Minibinder edits against a DUF4829 domain-containing protein from Peptococcaceae

Target sequence: MQRSRNLWILLITLACLAGTLAWKSPQTVMSALAHPAYADSPRAAVEHFWHLMDSREIVTAKEMFAGGNSAELRTWIQRVEKNPLLSLRNVEFLNTSDGRVLDVRVSWLSPPHTVQAGTYSFVLEPQGEEWRIVDFKPVR

Starting 91-residue binder: SSMIDILKAAKRAAIDFINDPEAKAEYPGAEEFLIILYRTLKKYIYFLEELRRAGEISPEAYRELMRNSEELADLVRELAEKVGAVLAANN

In silico complex, binder last:
């Protein structure tokens, strides 16, 4: 039956993906620590943050913050954990220059087909070879 | 590569299921499975980005794997939404 074949294809896909991730994850972490390309600019850091949230890499996303007390970060963590199908659609920088203070419009697709957008202010500071987020708040 | 072929076959399978979302009634747990598959795809996409940063994947392989993975993730998300809507309508 075509339905049964299609189900098996999706099951095999999940098995292959899960197997790849289980085998490769320690090596990927070591290699990423050696080559933090997203640390080259504040914009790259903000893009990386939103992609980490979309991938539900929450521990790594938290590590991008210099301090621990961002109410907005906690709100977003709760949102992406409670809504597993919430999907990042767009990250648009509103600034004309790549400075340390960035205004970013972020669009997310929420089932069923609802696009939610918000504007956020990020303040970043250099810390060693990386850019760290020191402030993350909504812009009204 | 064989992972690219798997992802392409999965895209076709997901499209076929989107056109027949009532198949959920034949497969208990389909929505939960699709959510797990979607989340696994998002982790795989992050893994591909890390491979690129580490220089452990060719630009050509990265481009093809990423394109197919993102397309499949969108299809699986849509399928999960449709399956969930059918279940809600039946209750």
């Amino acid at each position: 039956m075509q339905r049964s074949r299609n189900l098996w294809i999706l099951l095999i896909t999940l098995a292959c993906l899960a197997g790849t991730l289980a085998w490769k994850s320690p090596q990927t972490v070591m290699s990423a620590l050696a080559h933090p390309a997203y640390a080259d600019s504040p914009r790259a850091a903000v893009e990386h943050f939103w992609h980490l949230m979309d991938s539900r890499e929450i521990v790594t996303a938290k590590e991008m913050f210099a301090g621990g007390n961002s109410a907005e970060l906690r709100t977003w963590i709760q949102r992406v954990e409670k809504n597993p199908l919430l999907s990042l659609r767009n990250v648009e920088f509103l600034n004309t220059s790549d400075g340390r203070v960035l205004d970013v419009r972020v669009s997310w697709l929420s089932p069923p087909h609802t696009v939610q957008a918000g504007t956020y202010s990020f303040v970043l500071e250099p810390q060693g070879e990386e850019w760290r987020i020191v402030d993350f708040k909504p812009v009204r | 590569s064989s992972m690219i072929d798997i992802l392409k076959a999965a895209k076709r399978a997901a499209i076929d299921f989107i056109n027949d979302p009532e198949a959920k009634a034949e497969y208990p747990g389909a929505e939960e499975f699709l959510i797990i598959l979607y989340r696994t795809l998002k982790k795989y996409i992050y893994f591909l980005e890390e491979l690129r940063r580490a220089g452990e994947i060719s630009p050509e392989a990265y481009r093809e794997l990423m394109r197919n993975s993102e397309e499949l993730a969108d299809l699986v998300r849509e399928l999960a939404e449709k399956v969930g809507a059918v279940l809600a309508a039946n209750n």

The site had two parts. One was the target's N-terminal helix, with Arg3 near its start, a leucine-rich face from Leu7 to Leu21, and Lys24 at its far end. The other was a patch formed by the target's Asp54 to Glu57, Pro84 to Arg89 and Leu109 to His113. All structures and binding outcomes here were predicted by computer, and none was measured.

The first trial was Tyr44Phe/Glu56His. Binder Tyr44 lay against target Leu17, and Glu56 only grazed target Ser31. Predicted binding was flat against the starting design. Phe44 kept the Leu17 contact and His56 stayed peripheral, so the tyrosine hydroxyl seemed dispensable.

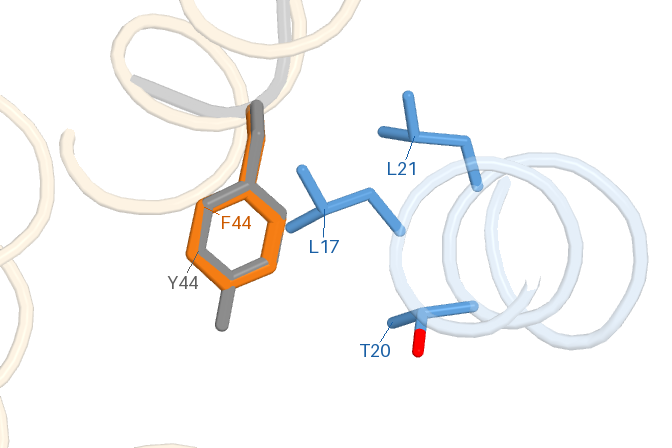
Tyr44Phe near target Leu17, Thr20 and Leu21, with the old side chain gray, the new one orange and target residues blue. These views use one predicted model apiece and draw its polar contacts as dashes; the discussion ignores those that don't recur across predictions.

Tyr44Lys replaced the same ring on target Leu17. It yielded a binder predicted to grip far less firmly than the starting design. No reliable bound arrangement emerged, probably because a charged amine suited this greasy surface much less than either aromatic ring.

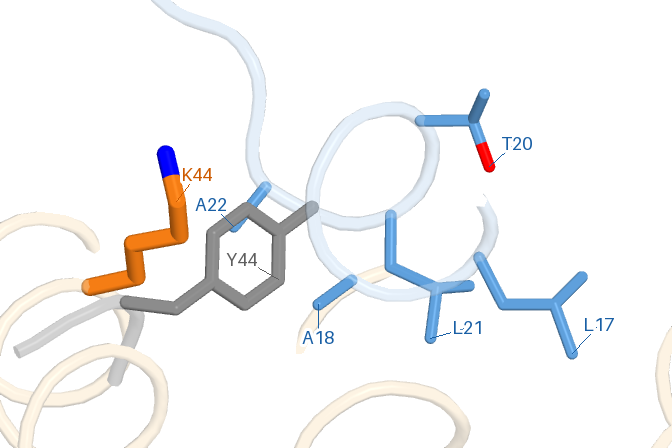
Tyr44Lys near target Leu17, Thr20 and Leu21.

Lys43Trp changed a binder lysine that formed a salt bridge with target Glu57. Computed binding went down. The tryptophan rested on target Leu21 and Glu57, but that packing apparently did not repay the lost charge pair.

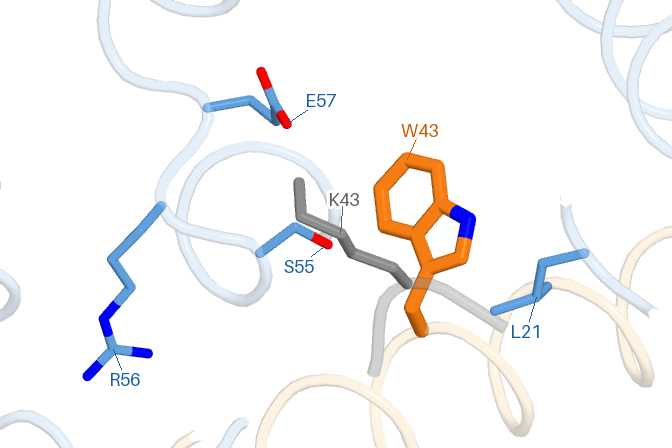
Lys43Trp near target Leu21 and Glu57.

In Ala10Trp/Glu26Asp, the binder's alanine had sat against target Thr13 and its glutamate had paired with target Arg3. Predicted binding was far worse than that of the starting design. The complex could not be placed with confidence. A bulky ring crowding two closely packed helices was the likelier cause, though neither edit was tested alone.

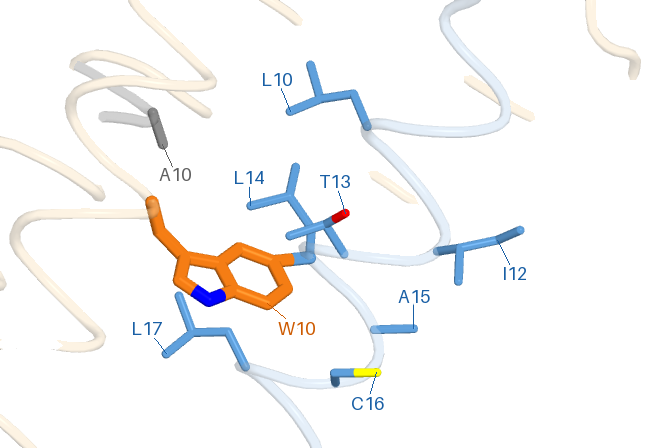
Ala10Trp near target Thr13, Leu14 and Leu17.

Glu26Asp/Tyr38Arg altered the same partner of target Arg3, along with a tyrosine that touched target Leu85 and hydrogen-bonded to Ser87. The modelled strength of binding held about steady. Asp26 hardly reached Arg3, and binder Asp20 lost its salt bridge there too. Arg38, although close to the target's positive Arg56, paired with Asp54 and hydrogen-bonded to Ser87 and the Leu86 backbone. Gains and losses may have cancelled.

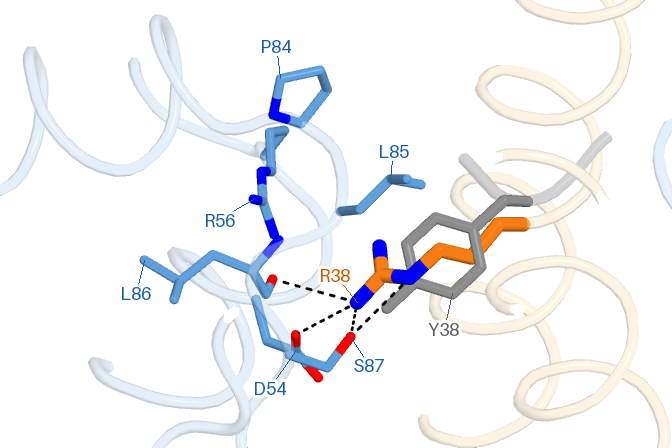
Tyr38Arg near target Asp54, Arg56, Leu86 and Ser87.

Glu26Arg/Leu37Gln reversed the charge facing target Arg3 and replaced a leucine lying on target Leu10 and Leu14. The prediction was that binding stayed essentially unchanged. Arg26 found no lasting partner, while Gln37 still touched Leu14 and hydrogen-bonded to the Leu10 backbone. The Glu26 salt bridge therefore looked nonessential.

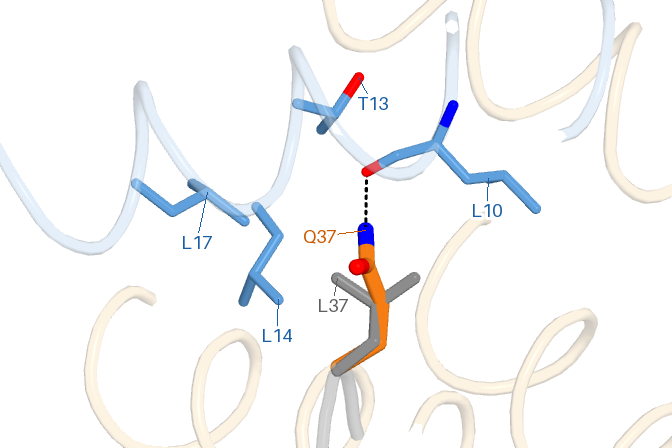
Leu37Gln near target Leu10 and Leu14.

Next came Lys42Gln/Leu51Glu. Binder Lys42 had formed a salt bridge with target Asp54, and Leu51 had brushed target Thr28. Predicted binding was up, and this variant became the best design so far, with both edits carried forward. Gln42 lay on target Leu109, and Glu51 had no stable contact. Binder Lys43 switched from target Glu57 to Asp54, Ile35 gained Leu85, and Tyr38 gained Pro111 while losing its hydrogen bond to Ser87. This resettling may have helped, but neither edit could be credited alone.

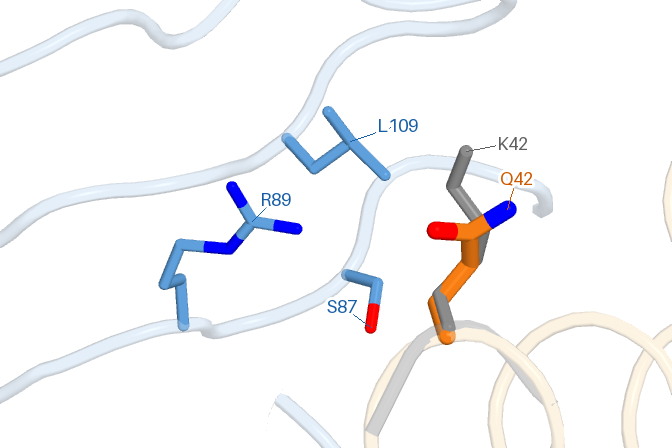
Lys42Gln near target Ser87, Arg89 and Leu109, with the old binder laid onto the new pose.

Tyr38Ile replaced the binder ring now lying on target Leu85 and Pro111. The resulting binder was expected to grip far less firmly than the best design so far. It had no dependable docked position. Since arginine had been tolerated earlier, the short, branched isoleucine probably lacked the necessary reach.

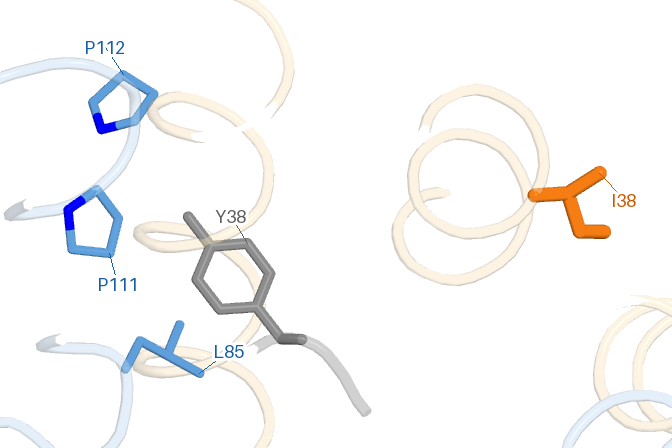
Tyr38Ile near target Leu85, Pro111 and Pro112, with the variant laid onto the earlier design's pose.

Ala13Met enlarged a binder residue nestled against target Asn6, Ile9 and Leu10. Modelled binding went down. Met13 touched Ile9, Leu10 and Thr13, and the binder shifted, its Met3 moving from target Cys16 to Thr20 and Leu21. The longer side chain likely pushed the helices out of register.

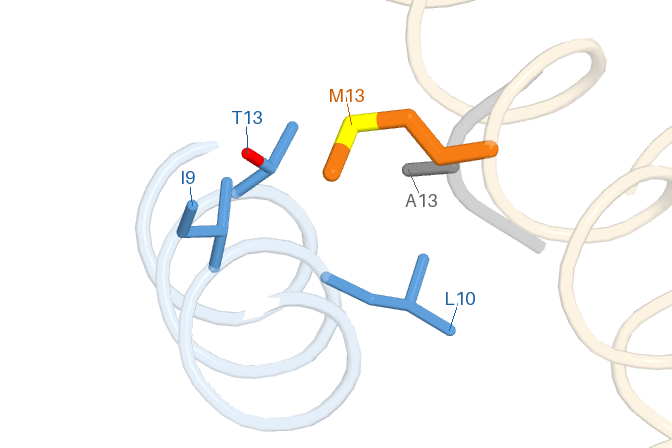
Ala13Met near target Ile9, Leu10 and Thr13, with the old binder laid onto the new pose.

In Leu7Asn/Gln42Gly, the binder's leucine had only skimmed target Thr13, and its glutamine had rested on target Leu109. Predicted binding was worse than that of the best design so far. Asn7 made no persistent contact and Gly42 scarcely met Leu109. Despite new contacts elsewhere, lost packing or destabilized binder helices could have been responsible, as both new residues are poor helix formers.

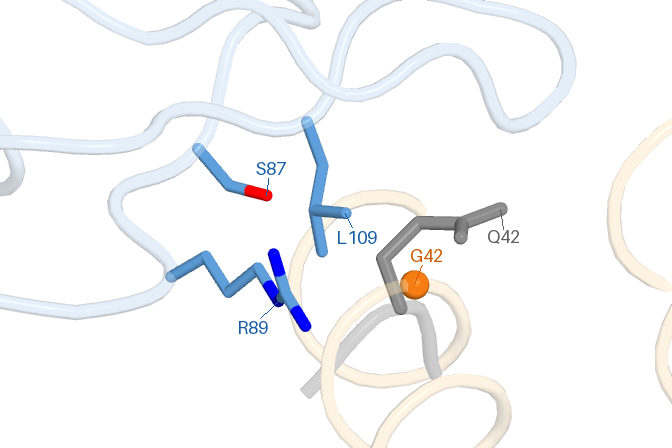
Gln42Gly near target Ser87, Arg89 and Leu109.

Glu81Gln removed a binder charge at the fringe of target Leu85. The computed strength of binding stayed about the same. Gln81 was equally marginal, and although binder Arg77 picked up target Pro111, the charge seemed to matter little.

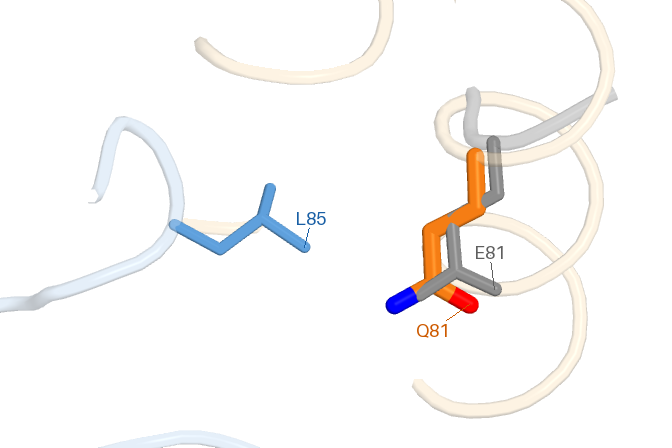
Glu81Gln near target Leu85.

Arg39Ser shortened a binder arginine that hydrogen-bonded to the target's Pro84 backbone and lay against its like-charged Arg56. The edit was predicted to weaken binding. Ser39 only grazed target Ser87, suggesting that the arginine's packing and hydrogen bond had outweighed any repulsion.

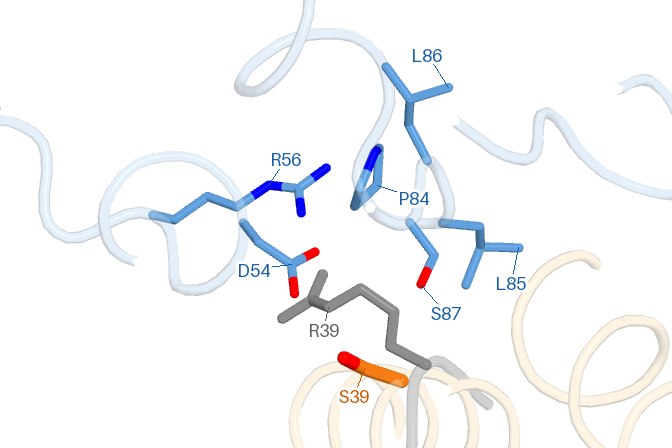
Arg39Ser near target Arg56, Pro84 and Ser87.

Ile6Asn made a binder residue on target Thr13 and Cys16 polar. Predicted binding was level with the best design so far. The asparagine hardly touched either, but binder Met3 gained target Leu17 and Phe17 gained Arg3, perhaps compensating.

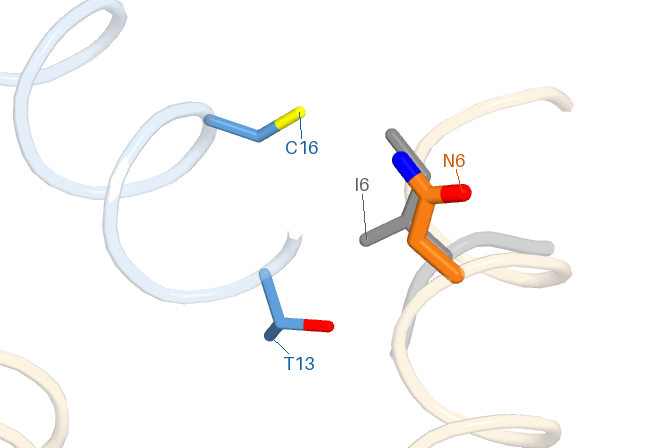
Ile6Asn near target Thr13 and Cys16.

Phe33Val/Leu37Tyr changed two binder residues on the leucine face, Phe33 covering target Leu7, Leu10, Leu11 and Leu14, and Leu37 sharing Leu10 and Leu14. The variant was modelled as gripping about as firmly. Val33 fell out of contact, while Tyr37 lay on Leu10 and Leu14 and hydrogen-bonded to the Leu10 backbone. The new ring may have made up for the lost one.

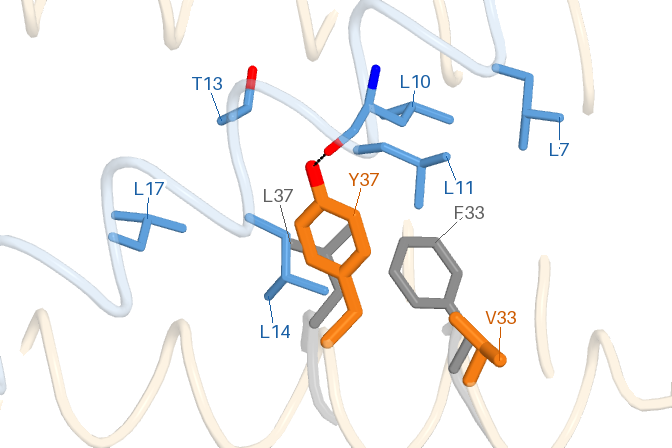
Leu37Tyr and Phe33Val near target Leu7, Leu10, Leu11 and Leu14.

Glu26Ala/Phe47Trp removed the binder glutamate paired with target Arg3 and enlarged a ring on target Leu21 and Lys24. Computed binding went down. Ala26 lost contact, Trp47 moved to target Pro26, and the binder slid much as it had with Ala13Met. Earlier variants had tolerated changes to Glu26, so the tryptophan's bulk was the more plausible cause.

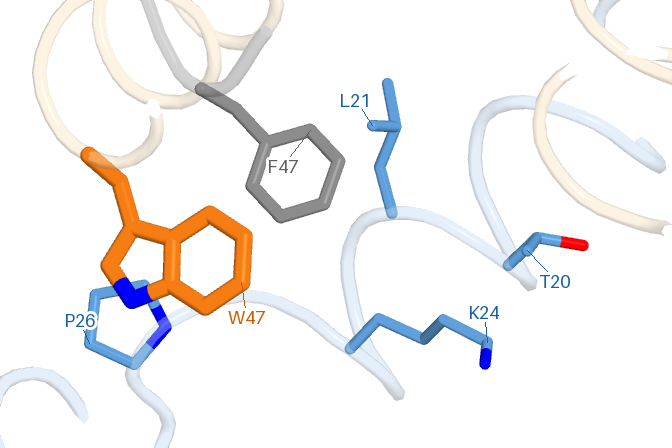
Phe47Trp near target Leu21, Lys24 and Pro26.

Ile6Val trimmed the binder side chain on target Thr13 and Cys16. Predicted binding was on par with the best design so far. Valine kept both contacts, and together with the asparagine result this suggested an undemanding position.

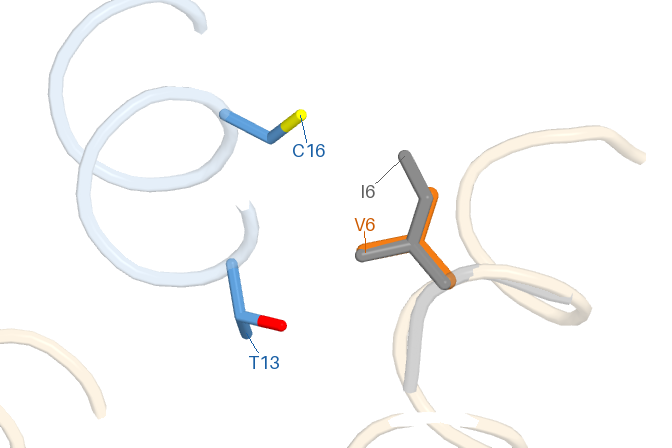
Ile6Val near target Thr13 and Cys16.

Phe33Gly/Thr40Ile altered the binder's ring on the leucine face and a threonine touching target Leu14 and Leu17. The modelled strength of binding shrank. Gly33 made no lasting contact, and Ile40 merely kept the threonine's partners. Possibly nothing replaced the ring this time, or glycine loosened the helix, but the two edits were not separated.

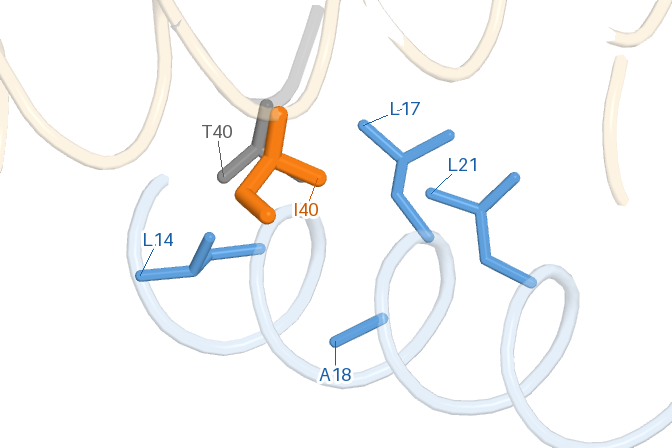
Thr40Ile near target Leu14 and Leu17.

Arg77Tyr replaced a binder arginine resting on target Leu85. The edit was predicted to strengthen binding and was carried into a new best design so far. Tyr77 spanned target Leu85, Pro111 and Pro112, probably because a flat aromatic ring packs well on prolines. Binder Gln42 also moved from target Leu109 to Ser87, and Lys43 gained a hydrogen bond to Ser55.

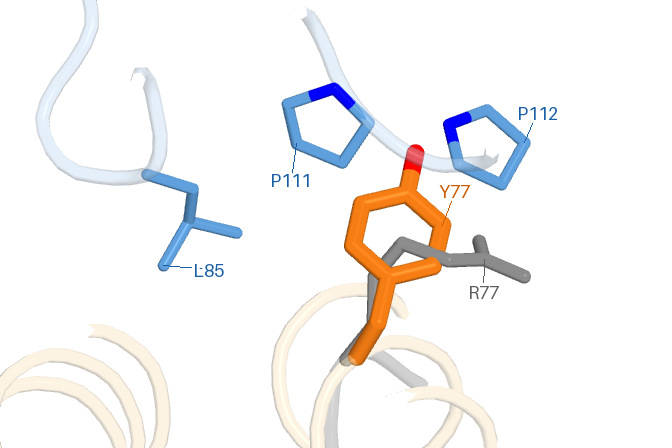
Arg77Tyr near target Leu85, Pro111 and Pro112.

Phe47Val shrank the binder residue on target Leu21 and Lys24. Predicted binding was up on the Arg77Tyr design, and the edit was kept. Val47 held both contacts and added target Thr28. Binder Lys43 reached Leu21 and the Thr28 backbone, and Glu51 met Lys24. The smaller side chain likely let the helix settle closer, consistent with the setback in the tryptophan variant.

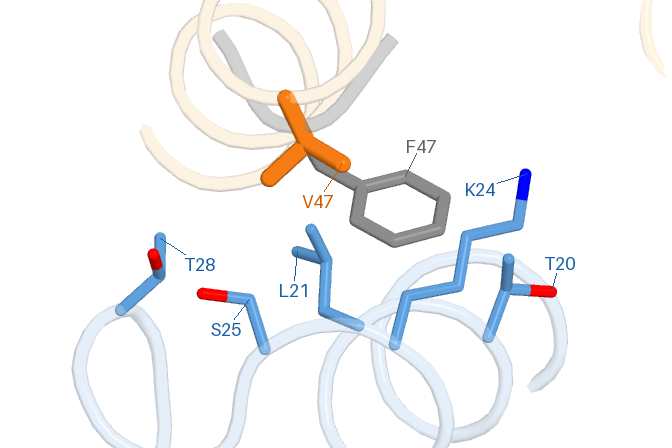
Phe47Val near target Leu21, Lys24 and Thr28.

The best design overall carried Lys42Gln/Phe47Val/Leu51Glu/Arg77Tyr. It had a confidently modelled interface and was predicted to bind far better than the starting design.

Final sequence: SSMIDILKAAKRAAIDFINDPEAKAEYPGAEEFLIILYRTLQKYIYVLEEERRAGEISPEAYRELMRNSEELADLVYELAEKVGAVLAANN

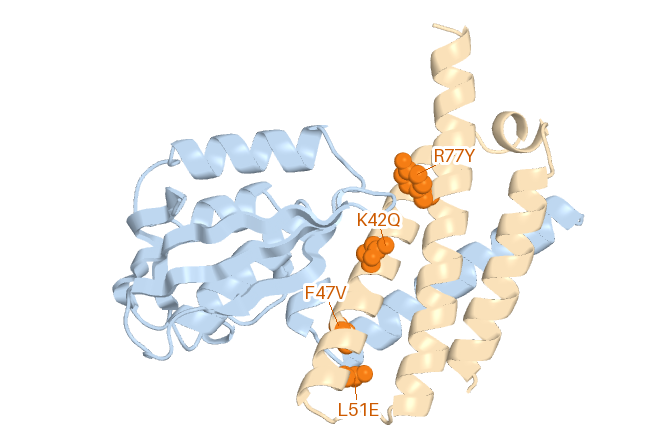
The whole final complex, with the target pale blue, the binder pale orange and side chains that differ from the start as orange spheres.

Along the target's N-terminal helix, the predictions favored a close, largely nonpolar fit: alanines at binder positions 10 and 13, an aromatic ring at 44 over target Leu17, and a compact valine at 47. Covering target Leu10 and Leu14 with a ring at binder position 33 or 37 also appeared useful. On the other patch, they favored a long side chain at binder position 38 and tyrosine at 77 against target Leu85 and Pro111, with Arg39 reaching the target's Pro84 backbone and Lys43 paired with a target carboxylate. Gln42 and Glu51 were favored as a pair, the latter ending in a salt bridge with target Lys24. Binder positions 6, 26 and 81 seemed permissive. The predictions argued against lysine at binder position 44, short replacements at 38 or 39, added bulk at 13 or 43 and, less certainly, tryptophan at 10 or 47 and glycine within the contacting helices.